The target was a nucleoside phosphorylase domain-containing protein, possibly a single domain of it.

Target sequence: MQDEFTTPVMSSAARRFTEADDLEQFAPDIDMDLDPGIRRYVLIFRRAGIETIESCEGGPGHSFPEPTIRFAGNSGEGYRAASVAMTYGLPVLAIRRVWDFVDGELAGPWWEIVFRTKEPFIAAIE

Starting nanobody, numbered sequentially along the chain: QVQLVESGGGSVQAGGSLRLSCAASGSISSINEMGWYRQAPGKQRELVAAIASNGFPYYADFVKGRFTISRDNAKNTVYLQMNSLKPEDTAVYYCKAFKIINPYNFEYYEYWGQGTQVTVSS

This is the structural model for those sequences.
């Protein structure tokens, strides 16, 4: 009997990075409303211990035009996030330090990492 | 293609130690993460520990502090040192390697070992 954890040699056509059970171990309380196209990126960062504070898959009607994650931390956290993103082949476009202006007052800084593409939607495997 | 060969499983008394090894053959310079998963009868397979190519380890909450994962790049081998073993650690332990093929269309390979039995007697 085959299950979803059987070890086929998935040939060159494998199209899943769907270790959802592995990633879900690290983020059960924060993922209720994550956009589908950014969710895996967010979980990869949180598995690595990065405190994500805002995320968006981008596009019309979204807070950011591109897929974006904001996270807290000092300058070292930005380097760590870049290292994590490169380790897992995430399609990073940019990483930057940002401040917001909220009710006339400066807020931040935050780290902001921007991706070239969101993750394509993949239906849950039944 | 990557092949994984596990060793180091066996039987031990509670409180004892075992060291699992997973040797990768083929080209491993492109392996992004290697790790250990376990499956007890009637349970789902679960992460035990993983180590990324940048050296960063990940541990499941239930094993943190008792188990240590490490990577020997010269031997293309990943180790799981298991200390203070408990009967509930009894399971088949599988080595997994994760390799990115094309990040832009999210193509990935997973490679799994055949598994090694760990039995902890009370």
């Amino acid at each position: 009997m085959q299950d979803e954890f059987t070890t086929p040699v998935m040939s060159s056509a494998a199209r899943r990075f769907t270790e959802a059970d592995d990633l879900e171990q690290f983020a059960p309380d924060i993922d209720m409303d994550l956009d589908p196209g950014i969710r895996r990126y967010v979980l990869i960062f949180r598995r690595a211990g990065i405190e994500t504070i805002e995320s968006c898959e981008g596009g019309p009607g979204h807070s950011f035009p591109e897929p974006t994650i904001r996270f807290a931390g000092n300058s070292g956290e930005g380097y760590r996030a870049a290292s994590v993103a490169m380790t897992y082949g995430l399609p990073v476009l940019a990483i930057r330090r940002v401040w917001d202006f909220v009710d006339g007052e400066l807020a931040g800084p935050w780290w902001e990492i921007v991706f070239r593409t969101k993750e394509p939607f993949i239906a849950a495997i039944e | 293609q990557v092949q994984l060969v596990e060793s180091g499983g066996g039987s031990v008394q509670a409180g004892g130690s075992l060291r699992l090894s997973c040797a990768a053959s083929g080209s491993i310079s492109s392996i992004n993460e290697m790790g250990w998963y376990r499956q007890a009868p009637g349970k789902q397979r679960e992460l035990v520990a993983a180590i990324a190519s940048n050296g960063f380890p990940y541990y499941a909450d239930f094993v943190k502090g008792r188990f240590t994962i490490s990577r020997d790049n010269a031997k293309n081998t990943v180790y799981l040192q298991m200390n203070s073993l408990k009967p509930e650690d009894t399971a088949v332990y599988y080595c997994k390697a994760f390799k990115i093929i094309n990040p832009y269309n999210f193509e990935y390979y997973e490679y799994w070992g055949q598994g090694t039995q760990v039995t902890v007697s009370s």

All structures and binding outcomes below were computed predictions, not measurements.

Following Tyr58Arg, the first step, the complex was predicted to be less stable. In the binder's CDR2, Tyr58 had packed against target Arg47 and Ala48. The variant could not be placed reliably, but a positive charge beside target Arg47 may have been unfavorable.

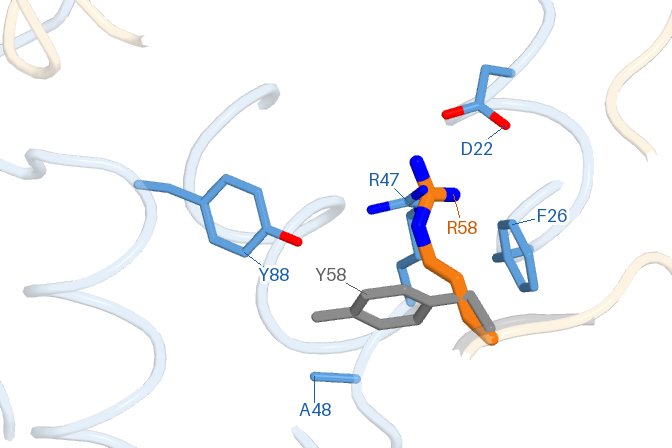
Tyr58Arg overlaid on the earlier pose near target Arg47 and Ala48, with the old side chain gray, the new one orange and target residues blue. These views use one predicted model apiece and draw its polar contacts as dashes; the text follows the consensus of the predictions, so the two can differ.

Tyr109Arg, compared with the starting design, came off worse in predicted binding. This CDR3 tyrosine had rested on Met10 and Ala14 in a target loop. No dependable pose emerged, though those nonpolar partners plausibly suited a ring better than a charge.

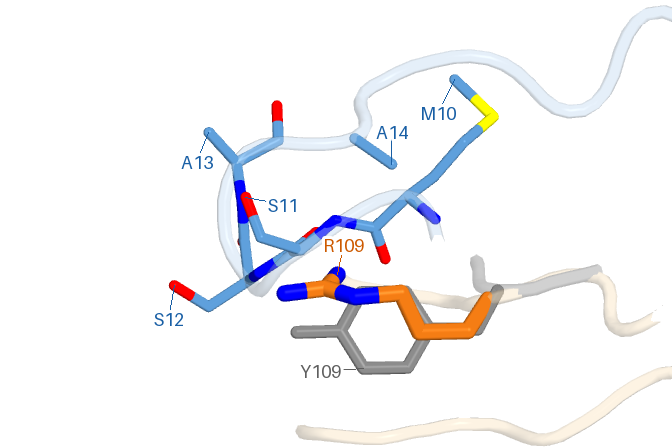
Tyr109Arg overlaid on the earlier pose beside target Met10 to Ala14.

Once Ala50Met was made, the modelled interaction was undermined. Ala50 in CDR2 had only grazed target Arg47. Methionine may have been too large there, although the variant's placement was too uncertain to show it.

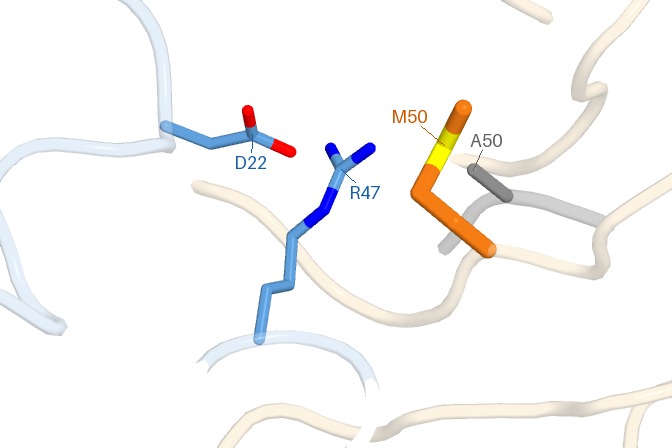
Ala50Met near target Asp22 and Arg47.

The Tyr58Phe/Phe98Ala variant, modelled with the target, appeared to be a weaker binder. It removed the hydroxyl from the ring lying on target Arg47 and Ala48, along with the CDR3 ring packed against target Tyr88. Its pose was unresolved, and neither change could be blamed individually.

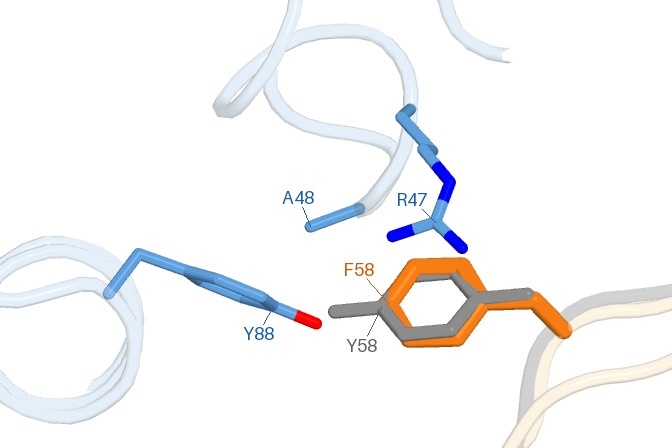
Tyr58Phe overlaid on the earlier pose near target Arg47, Ala48 and Tyr88.

In the Tyr58Met variant, the binder's predicted hold was stronger. Methionine kept the packing on target Ala48 but left target Arg47, which gained a hydrogen bond from binder Tyr37 and packing from binder Leu47. Binder Phe56 also settled against target Arg80. A flexible, uncharged side chain may have freed Arg47 for these framework contacts. The change was carried forward.

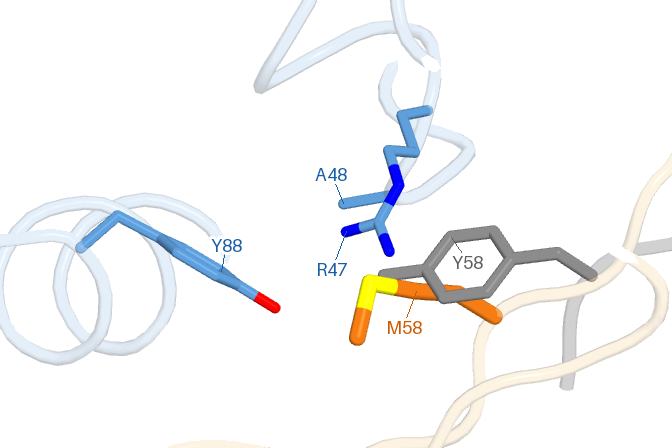
Tyr58Met near target Arg47, Ala48 and Tyr88.

Tyr108Pro was predicted to bind worse than the best design so far. Tyr108 in CDR3 had formed a backbone-to-backbone hydrogen bond with target Arg15 and packed along target Arg15, Arg16 and Phe17. Proline lacks both the ring's reach and an amide hydrogen, so it could have disturbed either interaction, but no trustworthy pose was obtained.

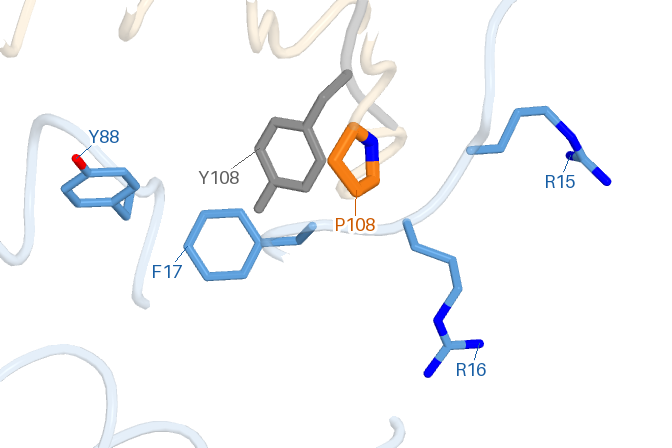
Tyr108Pro beside target Arg15, Arg16 and Phe17.

Following Asn32Thr, the modelled complex was far less stable. Asn32 in CDR1 had hydrogen-bonded to the backbone of target Thr87. The shorter threonine might not have reached it, but with the binding arrangement left uncertain, this could not account securely for so large a loss.

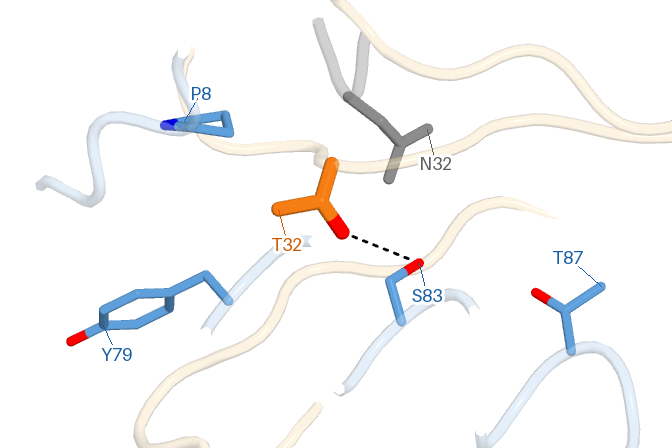
Asn32Thr near target Ser83 and Thr87.

Glu110Leu, set against the best design so far, was at a large disadvantage in predicted binding. Glu110 in CDR3 had made a salt bridge with target Arg15, which leucine cannot form. Losing that charge pair was a likely cause, though the variant had no convincing pose.

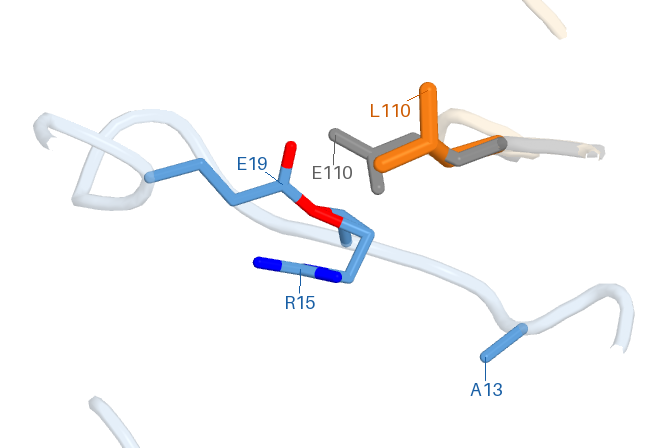
Glu110Leu overlaid on the earlier pose near target Ala13, Arg15 and Glu19.

Once Glu33Ile/Phe106Arg was introduced, the computed interaction was severely undermined. Glu33 in CDR1 had formed a salt bridge with target Arg47 and had both hydrogen-bonded to and packed on target Tyr88. Phe106 in CDR3 had lain against target Phe17 and Ile122. The pair removed a charge from a polar site and added one at a nonpolar site. The model did not settle on a pose, and either change could have been responsible.

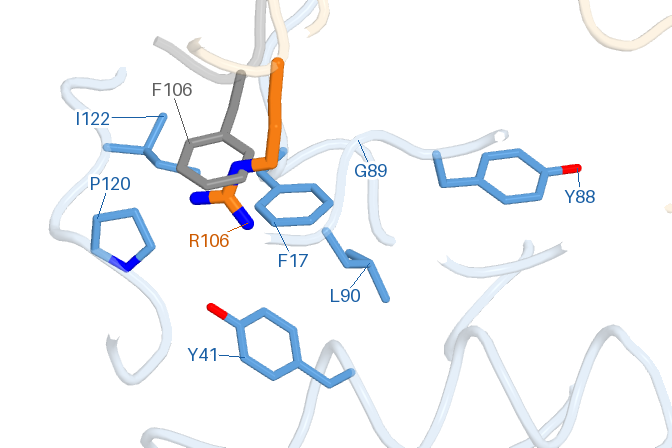
Phe106Arg overlaid on the earlier pose near target Phe17, Tyr88 and Ile122.

The Asn54Phe/Tyr104Val variant, modelled in complex, appeared to be a stronger binder. In CDR2, Asn54 had hydrogen-bonded to target Ser83, whereas Phe54 packed across target Ser83, Met86 and Thr87. Neither tyrosine nor valine at CDR3 position 104 made a persistent contact. The pose shifted, and binder Tyr109 lost its packing on target Ala13 and Ala14. Broader nonpolar contact at position 54 may have helped, but the changes were not tested separately. Both were kept.

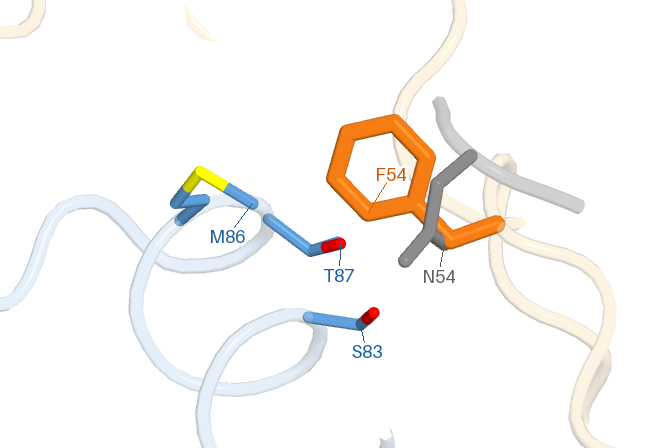
Asn54Phe beside target Ser83, Met86 and Thr87.

In the Phe98Leu variant, the predicted hold was much stronger. Binder Phe98 had packed on target Phe17 and Tyr88, and leucine retained only Phe17. As the pose shifted, binder Glu33 lost its packing on Tyr88, while binder Phe106 moved onto that residue. Binder Tyr94 also reached target Phe5, and binder Glu107 reached target Ala14. A somewhat smaller hydrophobic side chain may have let CDR3 seat more favorably. This became the best design so far.

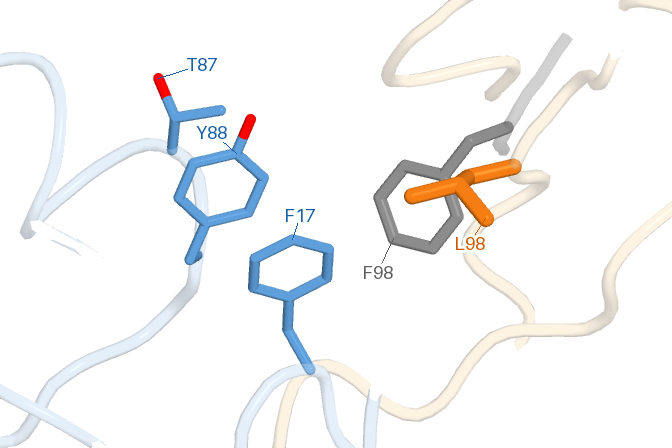
Phe98Leu near target Phe17, Thr87 and Tyr88.

Asn32Thr/Tyr59Phe made essentially no difference to predicted binding and was not kept. Thr32 gave up the hydrogen bond to the backbone of target Thr87 and merely brushed that residue. CDR2 position 59 stayed marginal to target Phe26, and binder Lys96 came near the like-charged target Arg47. The contacts did not explain why Asn32Thr, so costly earlier, was tolerated here; the intervening changes or Tyr59Phe may have compensated.

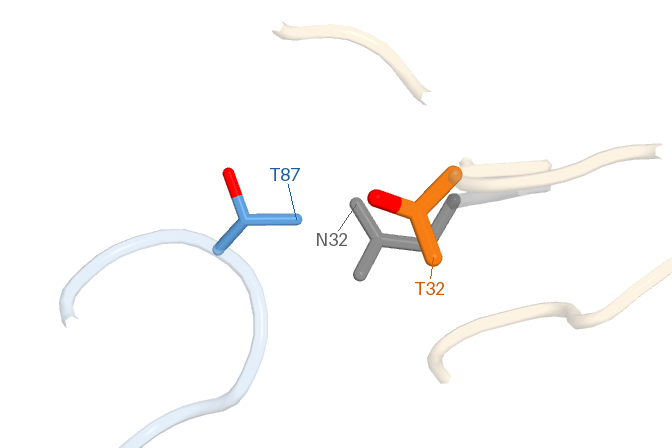
Asn32Thr beside target Thr87.

Following Phe106Gln, the complex was predicted to be much less stable. Binder Phe106 had packed on target Thr87, Tyr88 and Gly89. In a shifted pose, glutamine instead made a backbone hydrogen bond with target Phe17, hydrogen-bonded to target Glu119 and packed on target Phe17, Arg40 and Ile122. Binder Ile100 and Pro103 took over target Tyr88 and Gly89, and binder Leu47 met target Asp22, but binder Tyr94 left target Phe5. The new contacts apparently could not replace the aromatic packing.

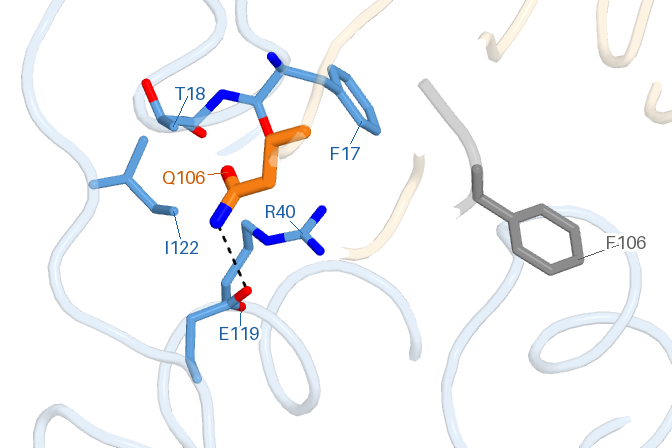
Phe106Gln near target Phe17, Arg40, Glu119 and Ile122, with the old binder overlaid on the new pose.

Ala50Leu/Leu98Ile fell far behind the best design so far in predicted binding. It enlarged the binder alanine at the edge of target Arg47 and put a β-branched side chain where leucine had met target Phe17. No reliable arrangement was found. Crowding at position 50 would agree with Ala50Met, but the isoleucine may also have contributed.

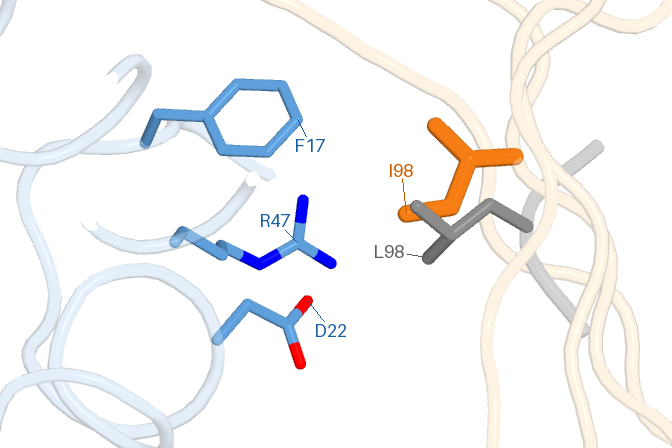
Leu98Ile near target Phe17, Asp22 and Arg47.

Once Phe54Leu/Tyr109Lys was made, the modelled interaction was weakened. Binder Phe54 by then only skimmed target Thr87, whereas Leu54 packed on target Ser83 and Met86. Binder Tyr109 had covered target Ser11, Ala13 and Ala14, but lysine found no lasting partner. The pose moved: binder Ala52 and Phe56 gained contacts around target Ser83 and Thr87, while binder Phe56, Leu98 and Phe106 lost target Arg80, Phe17 and Tyr88, respectively. As with Tyr109Arg, losing the ring may have mattered, although this step did not isolate it.

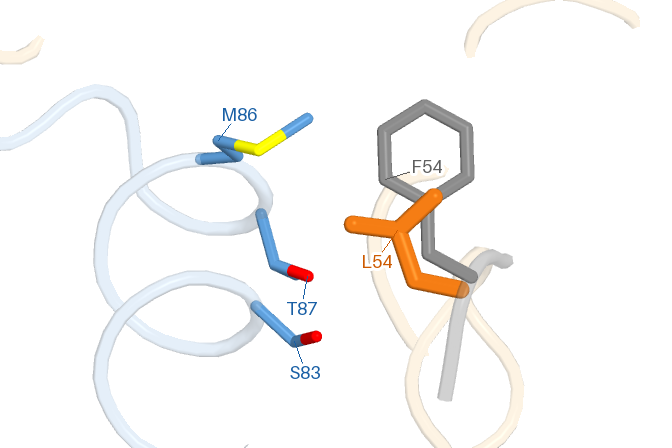
Phe54Leu beside target Ser83, Met86 and Thr87.

The Leu98Gln/Tyr108Ser variant, modelled with the target, appeared to be a far weaker binder. Gln98 left target Phe17 and scarcely reached target Tyr88. Ser108 lost the backbone bond to target Arg15 and the packing from Arg15 to Phe17, remaining only loosely near Ala14 and Arg15. In the altered pose, binder Asn32 lost its bond to target Thr87, binder Phe106 traded target Tyr88 and Gly89 for Arg40 and Glu119, and binder Ile100 met target Tyr88. Together, the polar replacements probably removed too much packing around target Phe17.

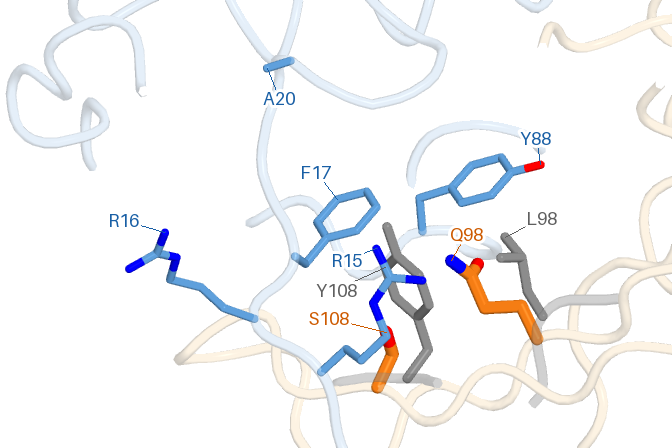
Leu98Gln/Tyr108Ser near target Arg15, Arg16, Phe17 and Tyr88.

The best design overall carried Asn54Phe/Tyr58Met/Phe98Leu/Tyr104Val. It was predicted to bind far better than the starting nanobody, with moderate confidence in the modelled interface.

Final sequence: QVQLVESGGGSVQAGGSLRLSCAASGSISSINEMGWYRQAPGKQRELVAAIASFGFPMYADFVKGRFTISRDNAKNTVYLQMNSLKPEDTAVYYCKALKIINPVNFEYYEYWGQGTQVTVSS

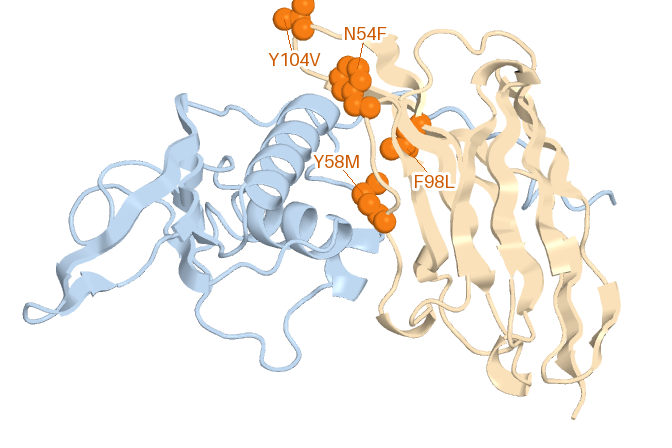
The final complex, with the target pale blue, the binder pale orange and side chains differing from the start shown as orange spheres.

Along the target loop from Ser11 to Phe17, the predictions favored binder Leu98 against Phe17, Tyr108 for packing and backbone pairing, Tyr109 over the small residues, and an acidic Glu110 facing Arg15. At target Thr87 to Gly89, they favored an aromatic binder Phe106. Around target Arg47 and Ala48, they favored a flexible, uncharged Met58 and a small Ala50. Binder Glu33 bridged target Arg47 and Tyr88, and Asn32 bonded to target Thr87, although the former was never changed alone and the latter's importance depended on context. Phe54 and Val104 were favored only as a pair. The predictions argued against positive charge at binder positions 58 and 109, bulk at 50, proline at 108, loss of the acid at 110, and polar replacements for the CDR3 side chains packed on target Phe17 and Tyr88.